Binder mutations against a bacterial DUF2787 domain-containing protein

The target is a bacterial DUF2787 domain-containing protein.

Target sequence: MTIPFHRDGVSLLVTEPLLVLLNQEAVKYNFDLEQLTRLTFSFRNPDYQPQSGGVHPVEIQLIHGLDGWLFDYVTDFSYQGLGQDTELCKELDFHFLDNEHYLQGWGPLPMADAQELFNMWQNSFLAYAQLGFFTVTVSGD

Starting minibinder: MSPEAERRIKQTENAIIALFEIIGEIEKAALLIGLAIKNLGLPESVSAKLSETAEEFNKIVKELRKVIKKLDAKYRRLKAEAAAQ

Computed backbone of the complex, before any changes:
């Protein structure tokens, strides 16, 4: 099974290794892609803790468009706050359909800077995935 | 796997994760420097210093990625050795 991506319909350039990774994870779940509206990928490392840091959780959602599957969002989370009041919050938030991309502390990013940040994020994320640092779950609805 | 092998693997894994965290913060800071220069109307001398700093940050990231490449090889070797036992 291979997800038919529609890359022309997204605001940010996505690398081929990211598409390969998502296919590799989705194939583990015998999805009927024609019957689904969304695919949601949850990447987590159970050792990520507020005090020690670690590998940030990531959520990636794809949505079924007319000409193939589109990226909906990519969100990277980190713990924020002090002491006992730490919360898991969005740090990077890329919304492909709305073309609205956010960096914690700055807010909405200009397009060129969003693309640069997404490229940098992809490099680290894919390295973590290749090293096997994520537990991945995929759900379809 | 022996407790010693587990500790060496975990130590190497933690080092890799720490370096990626450092790189992430440096890359984010370099991006914020660029945004500040473009949007905040800083004095030209301050903008020049910040630009030089961002360039040094990019050089540091390149060096840290080389260290990660060496640690990745070590990590894979340790995992393979442990699996063979």
């Amino acid at each position: 099974m291979t997800i038919p991506f529609h890359r022309d319909g997204v605001s940010l350039l996505v690398t081929e290794p990211l598409l390969v990774l998502l296919n590799q994870e989705a194939v583990k779940y015998n999805f009927d892609l024609e019957q689904l509206t969304r695919l949601t990928f949850s990447f987590r490392n159970p050792d990520y803790q507020p005090q020690s840091g670690g590998v940030h959780p990531v959520e990636i959602q794809l949505i079924h468009g007319l000409d193939g599957w589109l990226f909906d969002y990519v969100t990277d989370f980190s713990y924020q706050g002090l002491g006992q009041d730490t919360e898991l919050c969005k740090e990077l938030d890329f919304h492909f359909l709305d073309n609205e991309h956010y960096l914690q502390g700055w807010g909405p990013l200009p397009m060129a800077d969003a693309q640069e940040l997404f490229n940098m994020w992809q490099n680290s994320f894919l390295a973590y995935a290749q090293l096997g640092f994520f537990t991945v779950t995929v759900s379809g609805d | 796997m022996s407790p010693e092998a587990e500790r060496r693997i975990k130590q190497t894994e933690n080092a890799i994760i720490a370096l990626f965290e450092i790189i992430g913060e440096i890359e984010k800071a370099a991006l914020l420097i660029g945004l500040a220069i473009k949007n905040l109307g800083l004095p030209e001398s301050v903008s020049a210093k910040l630009s030089e700093t961002a360039e040094e940050f990019n050089k540091i990231v390149k060096e840290l990625r080389k260290v990660i490449k060496k640690l990745d090889a070590k990590y894979r070797r340790l995992k393979a050795e442990a699996a063979a036992q």

All structures and binding outcomes here are computed predictions, with no experiment behind them.

With K28Q and L35F, is predicted binding to the target tightened or loosened? Greatly loosened, so the starting design remains the incumbent, the best so far. On the binder's first helix, Lys28 forms a salt bridge with target Glu91 and rests on Leu103, while binder Leu35 lies against target Trp106, Pro110 and Asp113. The mutant cannot be placed reliably on the target. Lost charge or added bulk could be responsible, but neither mutation can be singled out.

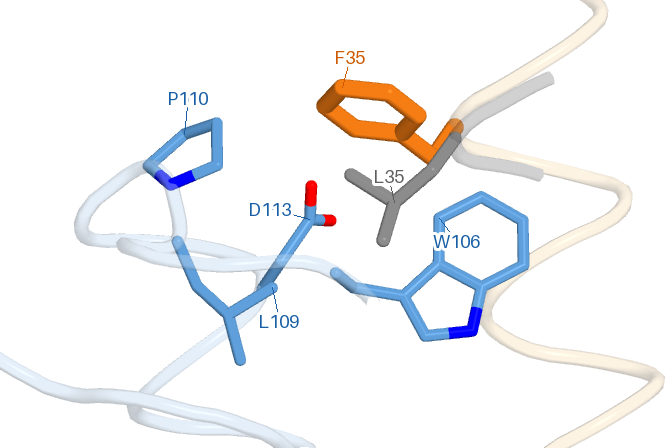
L35F, with the old side chain in gray, the new in orange, and target Trp106, Leu109, Pro110 and Asp113 in blue. These views use one predicted model apiece and draw its polar contacts as dashes; the text follows the consensus of the predictions, so the two can differ.

Does the mutant with F20R and D72M outperform the incumbent at binding? No, they are predicted to perform alike, and the pair is set aside. On the first helix, Phe20 covers target Ser124, Ala127 and Tyr128, of which arginine keeps only Tyr128. On the second, Met72 settles against target Leu131, which aspartate only grazes. Binder Glu21 also loses its hydrogen bond to the target's Gly54 backbone. Gains and losses may be cancelling.

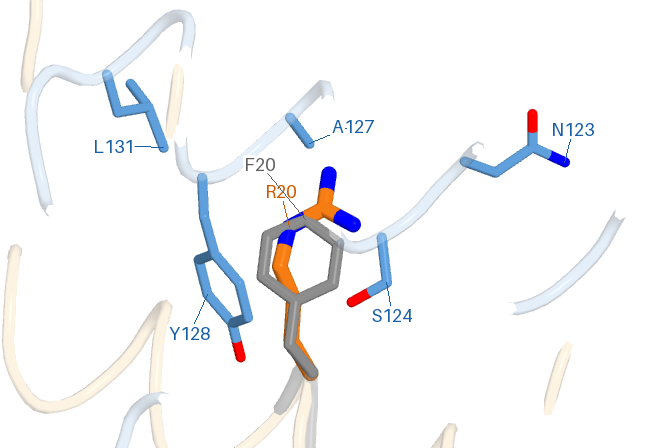
F20R beside target Ser124, Ala127 and Tyr128.

What's the likely effect of N39V? No real change in predicted binding, so Asn39 stays. Valine at this first-helix position leans on target Trp106, which asparagine hardly reaches, but binder Leu31 loses contact with target Met120. One nonpolar contact seems to be traded for another.

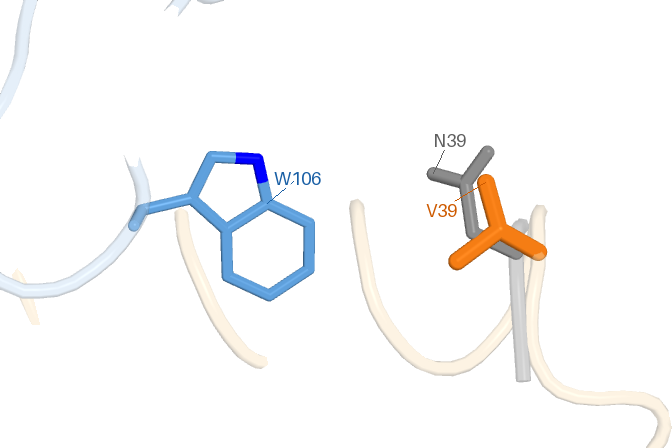
N39V beside target Trp106.

Would the A36V mutant bind more weakly than the incumbent, or more strongly? Probably neither: the predictions are roughly equal, and Ala36 stays. Both side chains merely brush target Trp106 from the first helix, so valine's extra carbons apparently find little to cover.

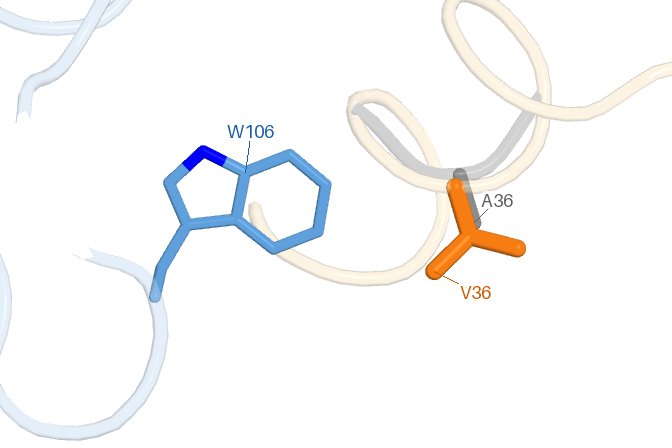
A36V beside target Trp106.

Does binding rise after D72M alone? Yes, predicted binding rises sharply, and this mutant becomes the incumbent. Where Asp72 only grazes target Leu131, methionine lies against both Leu131 and Ala127. Binder Ile16 also meets that leucine, although binder Leu31 leaves target Met120. A flexible, nonpolar side chain probably suits this hydrophobic patch much better than a carboxylate, which is costly to take out of water. Since the same mutation brings no gain alongside F20R, replacing Phe20 appears to cancel the benefit.

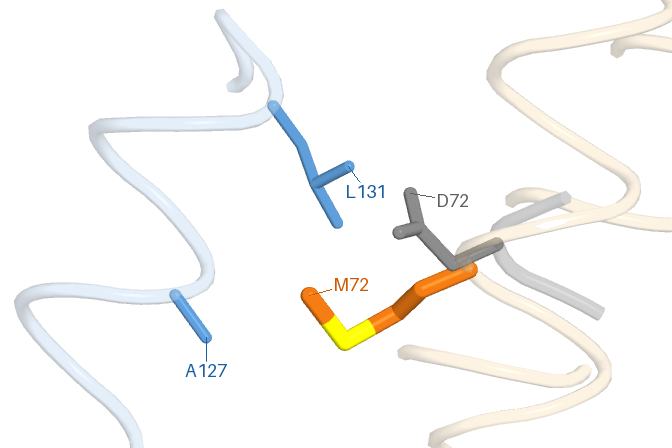
D72M beside target Ala127 and Leu131.

With N58R, is binding tightened or loosened? Seemingly neither, in the prediction, and the incumbent stands. Neither asparagine nor arginine makes a lasting contact with the target from this spot on the second helix.

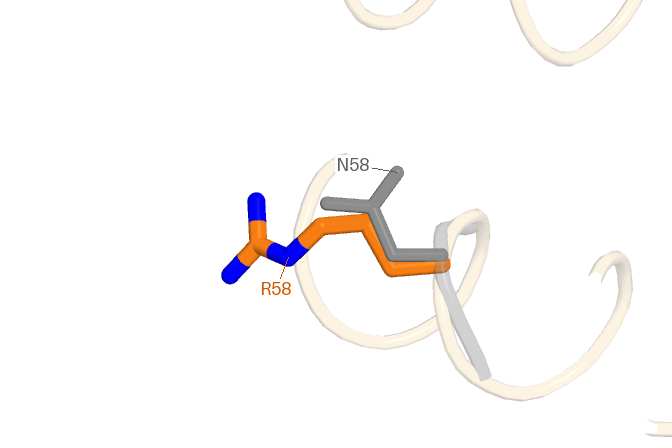
N58R, with no target residue close enough to be drawn.

Does the I17H mutant outperform the incumbent? No, it is predicted to bind far more weakly and is dropped. Ile17, on the first helix, nestles among the target's loop residues Gly54, Val55 and Phe133. Histidine hydrogen-bonds to the target's Gly54 backbone and Tyr128 but gives up Val55 and Phe133, and binder Glu21 loses its own bond to that backbone. The new polar contacts apparently cannot repay the lost hydrophobic fit.

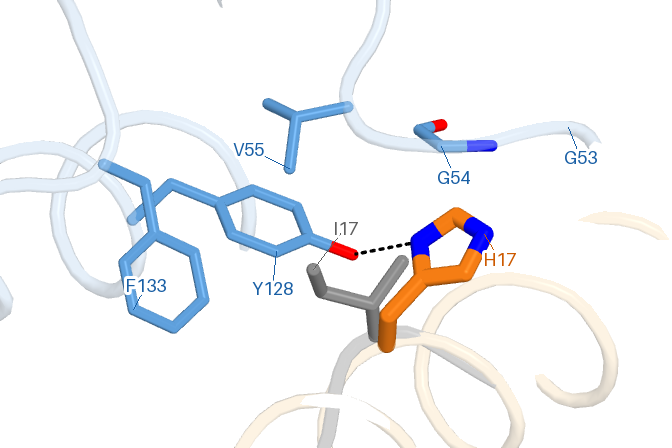
I17H among target Gly54, Val55, Tyr128 and Phe133.

What's the likely effect of G24K? A gain in predicted binding, so Lys24 joins Met72 in the incumbent. Gly24, midway along the first helix, has no stable contact. Lysine hydrogen-bonds to target His56, forms a salt bridge with Glu91 and lays its chain against Met120. Elsewhere, binder Arg65 gains a hydrogen bond to target Asn123, while binder Glu21 loses the one to target Gly54. The benefit may come from occupying space that glycine leaves empty, and from lysine's greater tendency to form a helix.

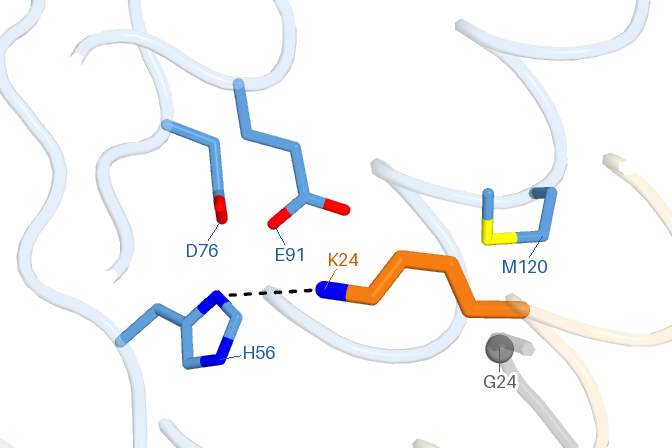
G24K among target His56, Asp76, Glu91 and Met120.

Would the K24V mutant bind more weakly or more strongly? Probably neither, as the two are modelled to be about equal, and Lys24 stays. Valine gives up lysine's polar contacts and only skims target Leu92, Leu117, Trp121 and Ser124. Binder Arg65 loses its hydrogen bond, but binder Ile23 now meets target Met120, and binder Glu27 and Lys28 reach target Leu117. Closer packing nearby may compensate, which suggests that position 24 does not strictly need a charge.

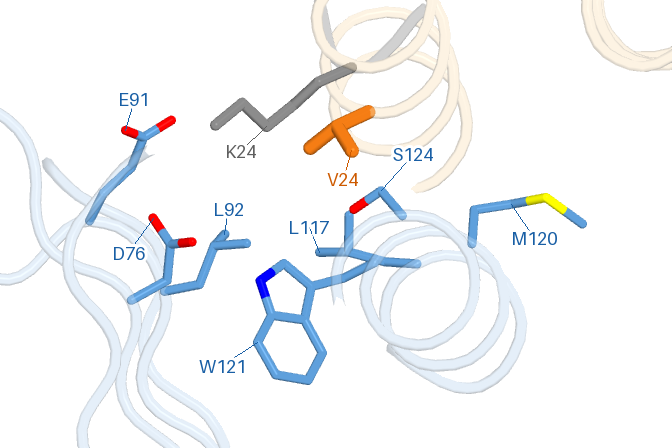
K24V among target Glu91, Leu92, Leu117, Met120, Trp121 and Ser124.

Does binding rise after Y75I? No, predicted binding falls steeply, and Tyr75 is retained. From the second helix, tyrosine spans target Leu131 and Phe133, whereas isoleucine reaches only Leu131. The hydrogen bond from binder Arg65 to target Asn123 also disappears. Hydrophobicity alone seems insufficient here, and the reach and flat face of the ring probably matter.

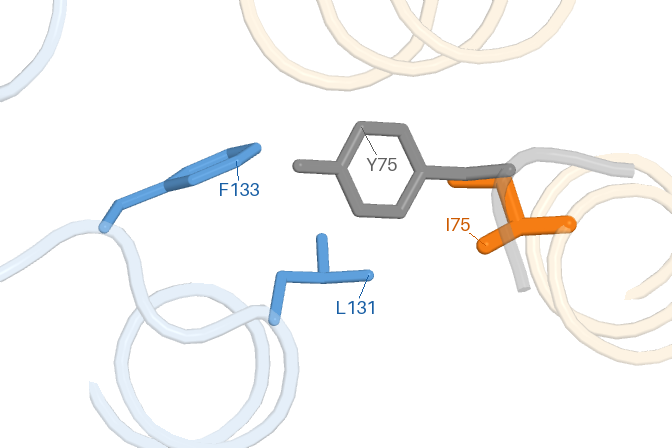
Y75I beside target Leu131 and Phe133.

With E27D, is binding tightened or loosened? Neither, by the look of the prediction, so Glu27 stays. Both acids rest against target Met120 from the first helix, and shortening the side chain by a carbon preserves both charge and contact.

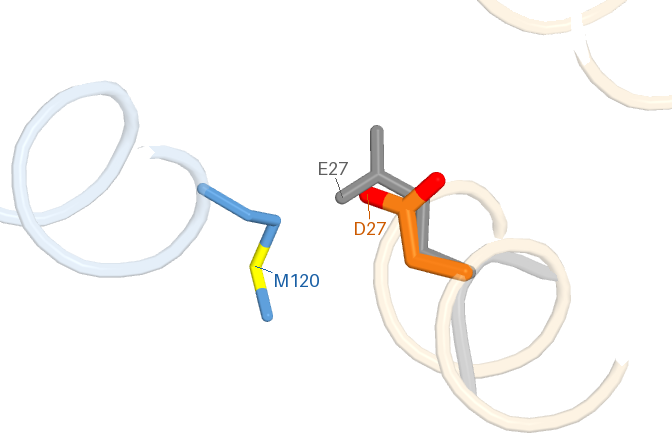
E27D beside target Met120.

Does the mutant with E13I and L35E outperform the incumbent? No, its predicted binding is far poorer, and both mutations are discarded. In the incumbent, Glu13 touches target Phe133 and Leu35 touches target Trp106, from opposite ends of the first helix. The mutant docks differently, with Ile13 on target Trp106 and Asp113, and binder Glu35 just reaching target Phe133. A charge facing the tryptophan could plausibly upset the original arrangement, but the two mutations are not tested separately.

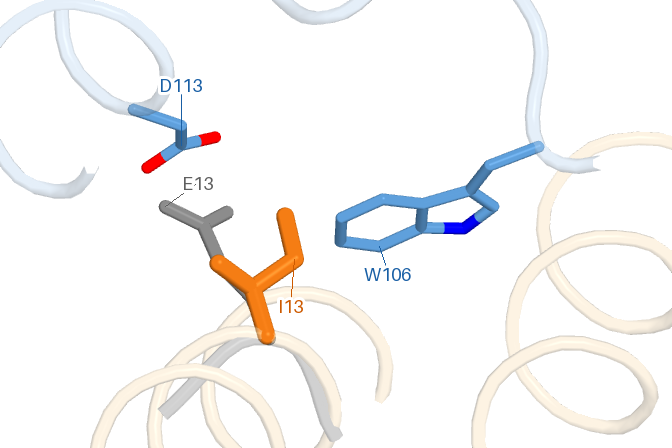
E13I beside target Trp106 and Asp113, with the old binder laid onto the new pose.

What's the likely effect of K10P? A loss in predicted binding, so Lys10 stays. Its salt bridge to target Asp47 vanishes, and proline finds no steady partner. Proline also lacks the backbone NH used in helical hydrogen bonds and may distort the first helix. New contacts from binder Leu31 to target Leu109, and from binder Arg76 to target Gln130, evidently do not make up the difference.

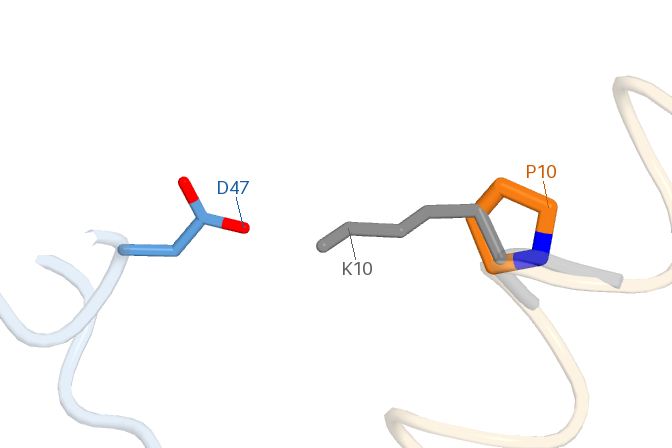
K10P beside target Asp47.

Would the mutant with N58R and R65N bind more weakly or more strongly? More strongly, the prediction says, and both second-helix mutations enter the incumbent. Arg58 just reaches target Glu116, where asparagine has no regular contact. Asn65 only brushes target Asn123, giving up arginine's hydrogen bond, and binder Ile23 comes to rest on target Met120. These contacts do not clearly explain the gain. N58R alone is neutral in an earlier incumbent, which hints at R65N or the combination without settling the matter.

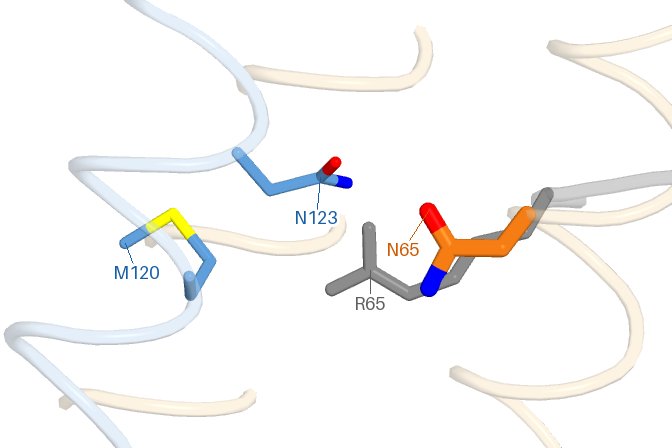
R65N beside target Met120 and Asn123.

Does binding rise after E21H and L31M? No, predicted binding stays flat, and neither first-helix mutation is kept. Glu21 hardly meets target His56, whereas histidine lies against it and hydrogen-bonds to the target's Gly54 backbone. Met31 exchanges leucine's contact with target Asp113 for His101, Leu103 and Leu117. However, binder Ile17 loses target Tyr128 and binder Leu35 loses target Trp106, which may offset the additions.

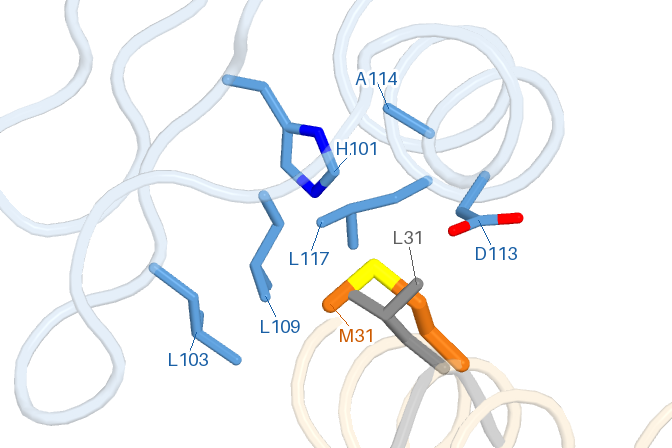
L31M among target His101, Leu103, Asp113 and Leu117.

With E13K, is binding tightened or loosened? Seemingly neither, as computed, and Glu13 stays. Either side chain rests on target Phe133 from the first helix. Lysine forms no salt bridge with the target's nearby Asp47, which may be why reversing the charge matters so little.

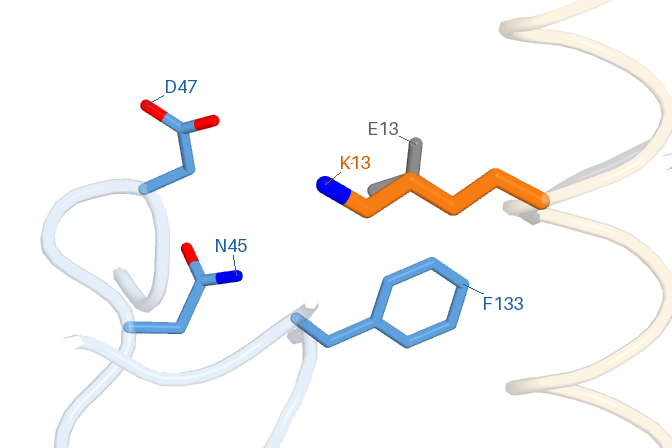
E13K beside target Asn45, Asp47 and Phe133.

The best design overall carries G24K, N58R, R65N and D72M. It has a confidently modelled interface and is predicted to bind far better than the start.

Final sequence: MSPEAERRIKQTENAIIALFEIIKEIEKAALLIGLAIKNLGLPESVSAKLSETAEEFRKIVKELNKVIKKLMAKYRRLKAEAAAQ

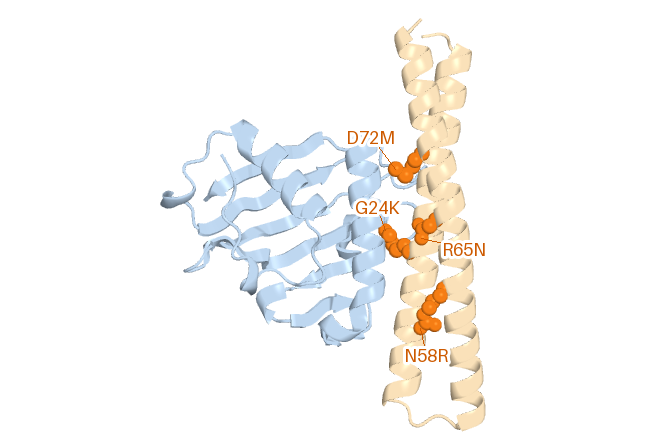
The final complex, with the target in pale blue, the binder in pale orange and the side chains that differ from the start as orange spheres.

The predictions favor a binder that covers the target's hydrophobic surface around Ala127, Tyr128, Leu131 and Phe133. On the binder, that means a branched nonpolar side chain at 17, aromatic rings at 20 and 75, and methionine in preference to aspartate at 72. Further along, binder Leu32 and Leu35 cover the region around target Trp106. Binder lysines at 10, 28 and 38 pair with target Asp47, Glu91 and Asp113, respectively. Binder position 24 favors a side chain over glycine: lysine reaches target Asp76 and Glu91 in the final design, though valine does about as well.

The predictions disfavor proline at binder position 10, histidine at 17, isoleucine at 75 and, by inference, arginine at 20. Changes to binder Lys28 or Leu35 deserve caution, although that evidence comes only from paired mutations. The substitutions tried at 27, 36 and 39 make little difference, and an added hydrogen bond appears to be a poor trade when it costs hydrophobic packing.